Antibody Fv variants against Paenibacillus Immunity protein 48

Target, Immunity protein 48 (possibly one domain of it): MEQLTEITEFADRLFDLIEIPFTETTELERQLIAAFSFGAVMAVAVRDDLDQPQTHALTIAMLMRTFQYSEHQAAAFAHDLIQATDRDHHPTMNAIIHRGINGHYEYVNEEMEDLRQNLLDILNLLSE

Starting Fv: VH: EVQLVQSGAEVKKPGSSVKVSCKASGGTLSLLIVSWVRQAPGQGLEWMGVIPSFAFFTDYAQKFQGRVTITADESTSTAYMELSSLRSEDTAVYYCARLKKQDGKLVIFYWGQGTLVTVSS VL: NFMLTQPHSVSESPGKTVTISCTRSSGSITSNSVQWYQQRPGSAPTTVIYRNSDRLSGVPDRFSGSIDSSSNSASLTISGLKTEDEADYYCQSSERNTERMVFGGGTKLTVL

The site was largely helical, combining a hydrophobic surface (target Leu28, Leu32, Phe77, Met93, Leu125, Leu126) with acidic residues (target Glu24, Glu27, Glu29, Glu128). The heavy chain covered most of it, while CDR-L3 lay along target Thr23 to Leu28.

All structures and binding effects here were computed from a model of the interface, not measured. Numbering is sequential along each chain. Each variant was built on and compared with the template, meaning the best design so far.

With heavy Lys101Phe/light Asn97Arg, predicted binding came out weaker than for the template. In CDR-H3, heavy Lys101 had formed a salt bridge with target Glu29 and a backbone hydrogen bond with Leu126. In CDR-L3, light Asn97 had bonded to the backbone of target Thr23. The variant could not be placed reliably, and this pair alone did not show which mutation was responsible.

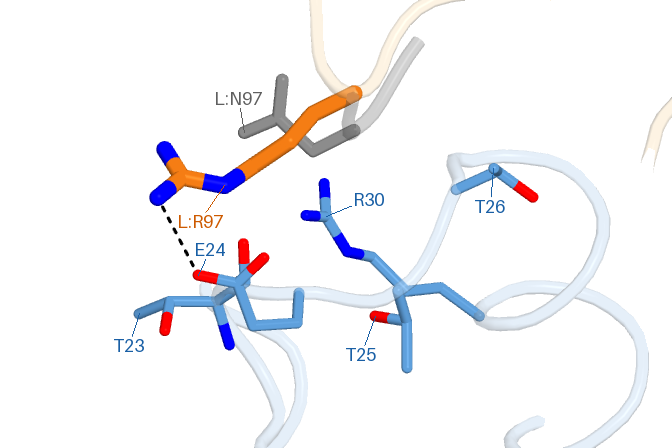
Light Asn97Arg near target Thr23 and Glu24, with the old side chain gray, the new one orange and target residues blue. Here and below, any dashes link polar atoms that lie close in one sampled model; some don't hold up in repeat predictions, and the text doesn't count them.

When heavy Pro52Asn was made, predicted binding went down sharply. This CDR-H2 proline had rested against target Leu28. No dependable structure emerged, but a polar amide is probably a poor partner for leucine.

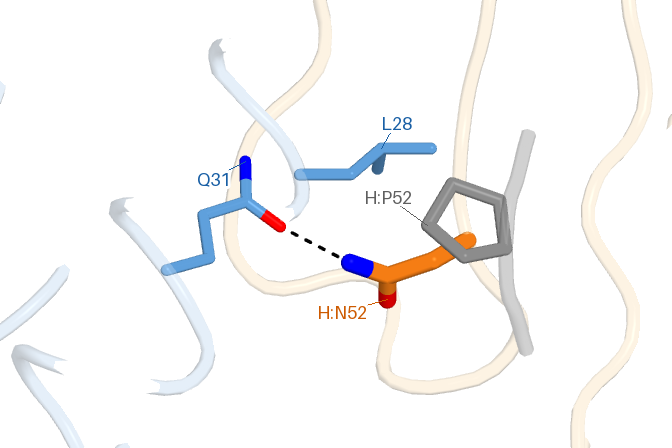
Heavy Pro52Asn beside target Leu28 and Gln31.

Next, heavy Lys101Glu was examined, and modelled binding was greatly diminished. The new contacts were uncertain, though reversing the charge plausibly turned attraction to target Glu29 into repulsion.

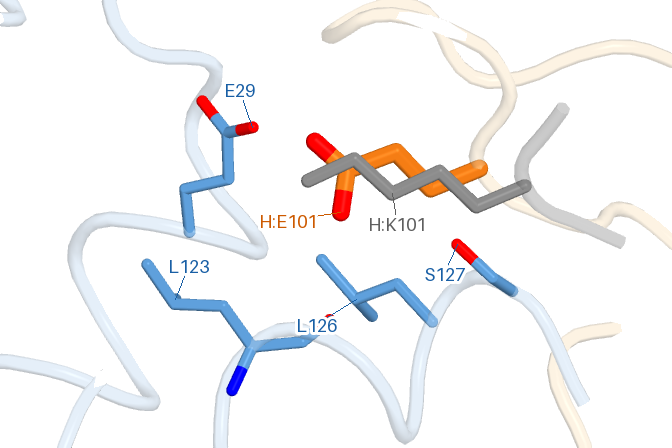
Heavy Lys101Glu with target Glu29 and Leu126.

Carrying light Glu99Met, the predicted complex appeared much less stable than the template. This CDR-L3 glutamate had hydrogen bonded to target Thr26 and the Leu28 backbone. Methionine's position was unresolved, but it lacks the oxygens that likely made those bonds.

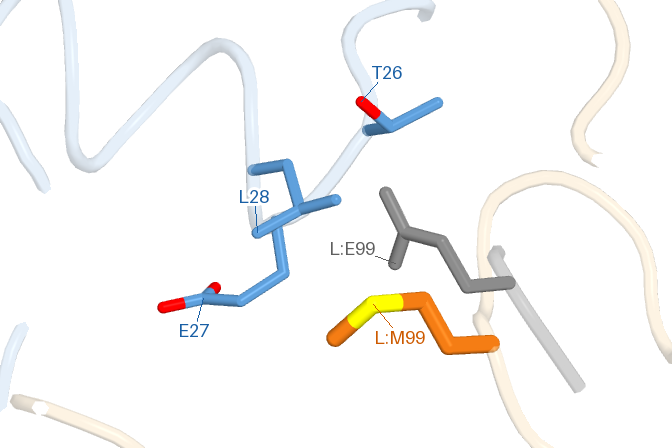
Light Glu99Met near target Thr26 and Leu28.

With light Glu99His applied, binding was predicted to be reduced. Histidine can hydrogen bond, but its ring may not reach both target Thr26 and the Leu28 backbone. The model was too uncertain to confirm this.

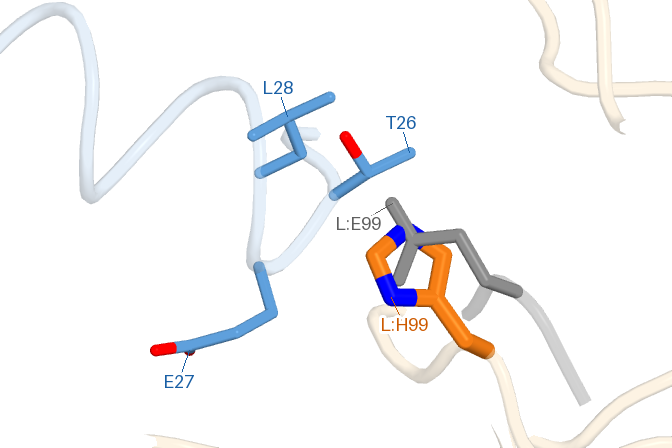
Light Glu99His beside target Thr26, Glu27 and Leu28.

The prediction for heavy Ser30Tyr/light Glu99Asp placed it below the template. Heavy Ser30, in CDR-H1, had only grazed target Thr92. Tyrosine added bulk there, while aspartate kept the light chain's charge on a shorter arm. Either could have hurt, and there was no trustworthy structure to consult.

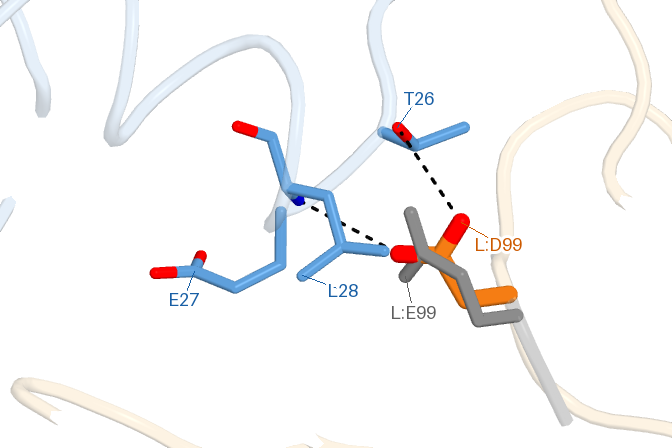
Light Glu99Asp with target Thr26 and Leu28.

With heavy Lys101Phe alone, computed binding came out weaker, so this mutation was harmful even without light Asn97Arg. The geometry was again unsettled, but phenylalanine cannot form a salt bridge with target Glu29, which may explain the loss.

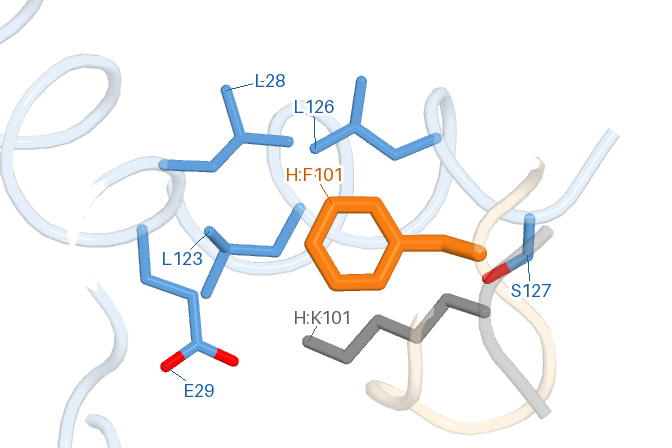
Heavy Lys101Phe among target Glu29, Leu126 and Ser127.

Making light Glu99Gln sent predicted binding far down, with no reliable placement on the target. Glutamine nearly matches glutamate in shape, which suggests that the carboxylate itself mattered, perhaps as a hydrogen bond acceptor.

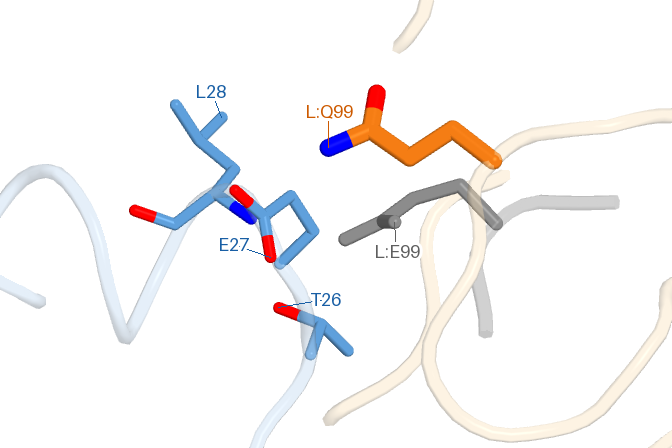
Light Glu99Gln near target Thr26 and Leu28.

When heavy Arg98Asn/Lys101Thr was examined, expected binding was diminished. These CDR-H3 residues had formed salt bridges with target Glu128 and Glu29, respectively. Losing positive charge was a likely cause, though the new contacts were unclear and neither mutation was isolated.

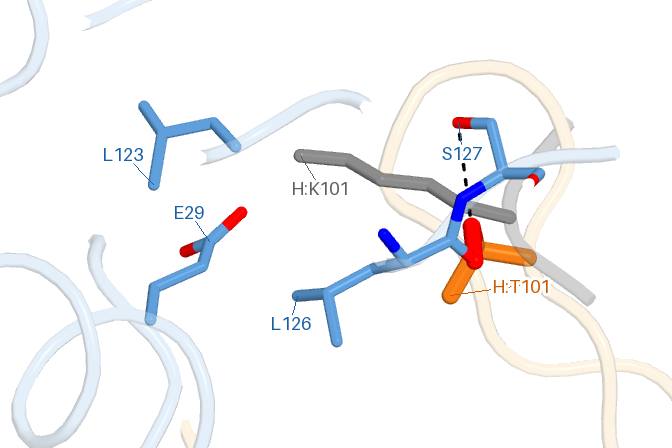
Heavy Lys101Thr beside target Glu29 and Leu126.

Carrying heavy Gly104Arg, the modelled complex appeared more stable, and this variant became the template. The CDR-H3 glycine had hardly reached target Glu29. Arginine formed a salt bridge with it, lay against target Ile20 and hydrogen bonded to the Glu24 backbone, so a long cation seemed well suited to this acidic patch. Heavy Lys101 also gained a bond to the target Leu123 backbone, while light Glu99 and heavy Phe57 lost some packing.

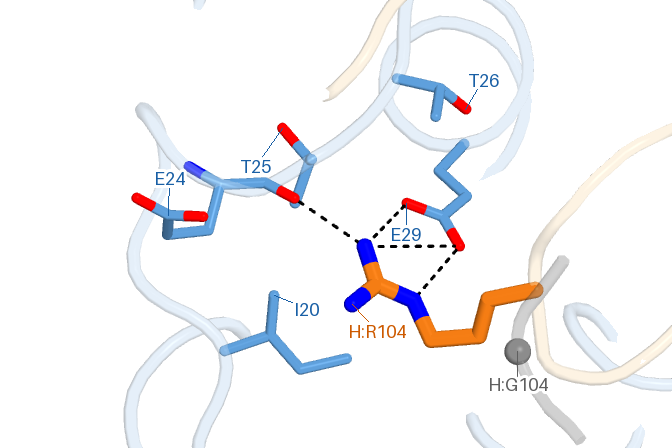
Heavy Gly104Arg with target Ile20, Glu24 and Glu29.

With heavy Arg104Ile/light Glu99Asn applied, binding was predicted to be greatly reduced. Isoleucine could not supply arginine's bonds to target Glu24 and Glu29, and asparagine removed the carboxylate facing target Thr26. Both may have contributed, but the complex could not be modelled with confidence.

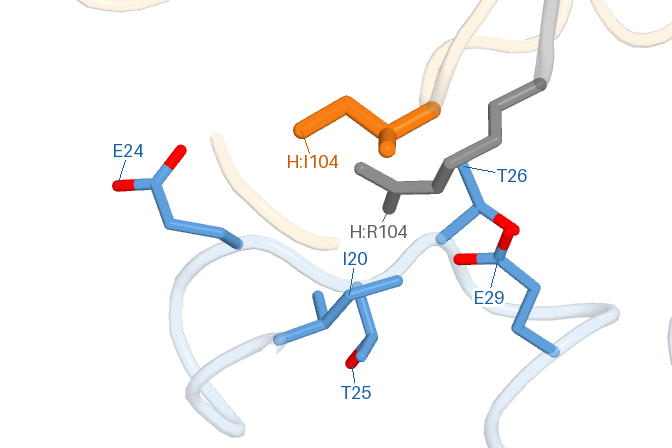
Heavy Arg104Ile near target Ile20, Glu24 and Glu29.

The calculation for heavy Lys101Val placed it about level with the template, which kept its lysine. Valine retained the backbone bond and packing with target Leu126 but lost the bond to Leu123. Heavy Ile33 also lost contact with target Leu126, and light Glu99 its bond to target Thr26. In this template heavy Arg104 was the residue paired with target Glu29, which may have made the lysine's charge dispensable.

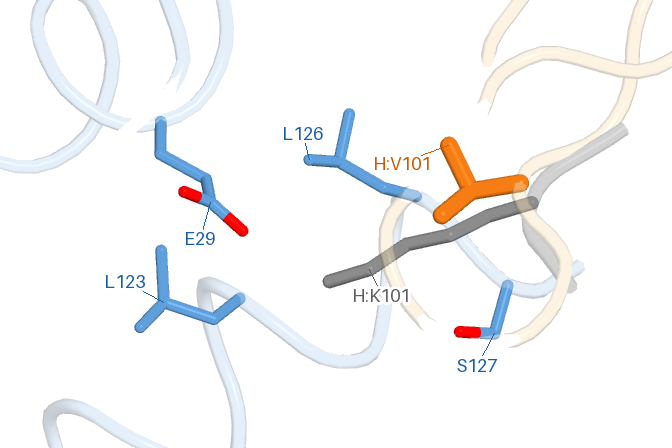
Heavy Lys101Val beside target Leu123 and Leu126.

With heavy Ile33Ala/Pro52Val, predicted binding came out much stronger, and both mutations were carried forward. The smaller alanine in CDR-H1 still touched target Leu126, while valine kept proline's contact with target Leu28 and also reached Leu126. Heavy Phe54 shifted from target Leu28 and Leu32 to Ile96 and Leu125, and heavy Phe57 regained contact with target Glu27. The pair probably let the loops settle better onto the hydrophobic surface, though neither mutation could be credited separately.

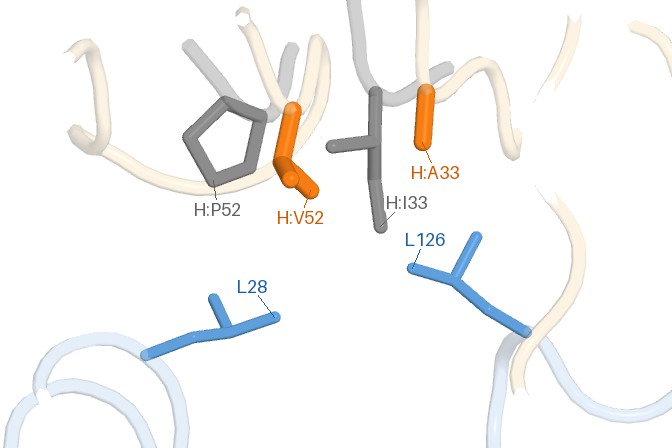
Heavy Ile33Ala/Pro52Val with target Leu28 and Leu126.

When heavy Lys101Trp was made, computed binding fell steeply. Tryptophan kept lysine's hydrogen bonds to target Leu123 and Leu126 and added contacts with Leu28, Glu29 and Ser127. It lost packing against target Leu123, as light Asn97 did against target Glu24. These contacts did not explain so large a drop, although crowding a bulky ring against target Glu29 may have been costly.

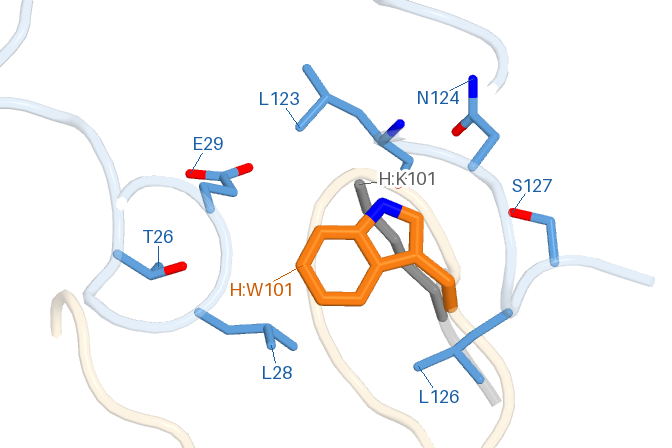
Heavy Lys101Trp among target Leu28, Glu29, Leu126 and Ser127.

Heavy Phe54Met/light Arg96His was examined next, and predicted binding was severely diminished. In CDR-H2, methionine traded target Ile96 for Leu32, and nearby heavy Val52 lost target Leu126. In CDR-L3, histidine only brushed target Glu24, where arginine had formed a salt bridge. The missing aromatic ring, the missing charge or both could have been responsible.

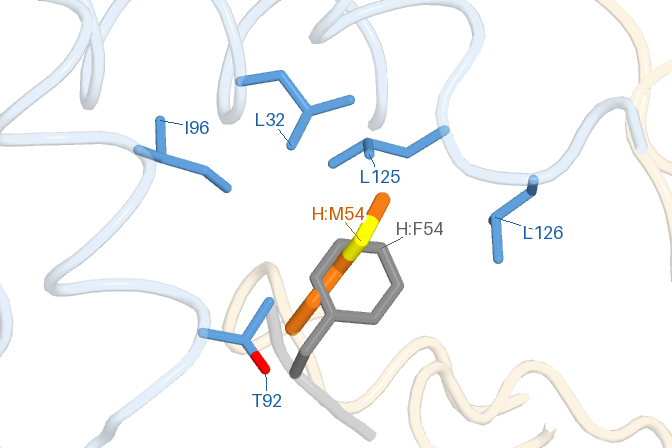
Heavy Phe54Met near target Leu32, Ile96, Leu125 and Leu126.

Carrying heavy Gln102Ile, the computed complex appeared more stable, and the mutation joined the template. This CDR-H3 position made only glancing contact, with target Ser127 before and Glu128 after, so its own contacts did not explain the gain. The effect may have been indirect: the heavy Ala55 backbone gained a hydrogen bond to target Gln31, and heavy Phe56 reached target Ala84, although heavy Asp59 came close to the like charge of target Glu27.

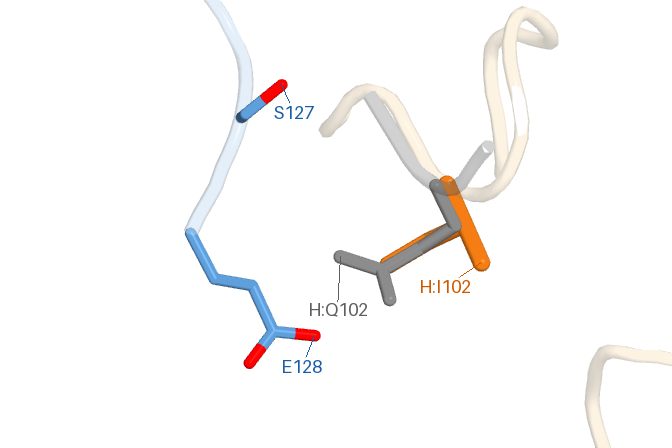
Heavy Gln102Ile beside target Ser127 and Glu128.

With heavy Phe57Leu applied, binding was expected to be much reduced. Leucine still lay against target Glu27 and Leu28 but exchanged packing against Gln31 for a backbone hydrogen bond. Heavy Ala55 lost its contacts with target Gln31 and Leu32, and heavy Phe56 lost target Ala84, suggesting that the ring had helped seat CDR-H2 as a whole.

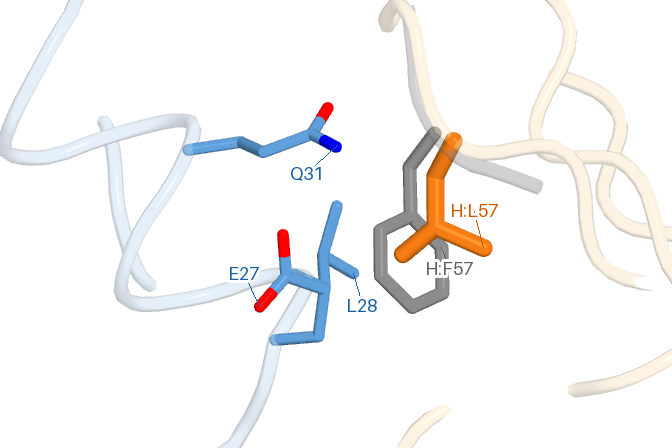
Heavy Phe57Leu with target Glu27, Leu28 and Gln31.

The best design overall carried heavy Ile33Ala/Pro52Val/Gln102Ile/Gly104Arg. It ranked far above the start in predicted binding, with a confidently modelled interface.

Final Fv: VH: EVQLVQSGAEVKKPGSSVKVSCKASGGTLSLLAVSWVRQAPGQGLEWMGVIVSFAFFTDYAQKFQGRVTITADESTSTAYMELSSLRSEDTAVYYCARLKKIDRKLVIFYWGQGTLVTVSS VL: NFMLTQPHSVSESPGKTVTISCTRSSGSITSNSVQWYQQRPGSAPTTVIYRNSDRLSGVPDRFSGSIDSSSNSASLTISGLKTEDEADYYCQSSERNTERMVFGGGTKLTVL

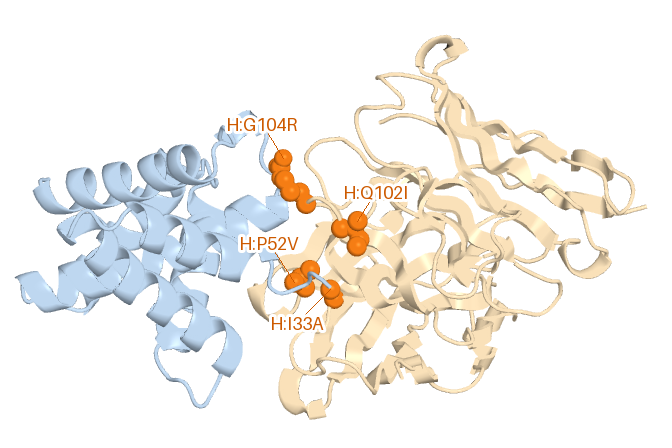
The whole final complex, with the target pale blue, the binder pale orange and side chains that differ from the start as orange spheres.

Against this target, the predictions favored a hydrophobic core of heavy Phe54, Phe56 and Phe57, with the compact pair of heavy Ala33 and Val52 against target Leu126 and Leu28. Around it they favored long cations facing acids, namely heavy Arg104 at target Glu29 and probably light Arg96 at target Glu24. Light 99 did best as glutamate, bonding to target Thr26 and the Leu28 backbone, and isoleucine was preferred over glutamine at heavy 102. Heavy 101 suited lysine, or valine once heavy Arg104 was present, each keeping a backbone bond to target Leu126. The predictions argued against an acid or aromatic ring at heavy 101, a polar amide at heavy 52, leucine in place of the ring at heavy 57, and a neutral side chain at light 99.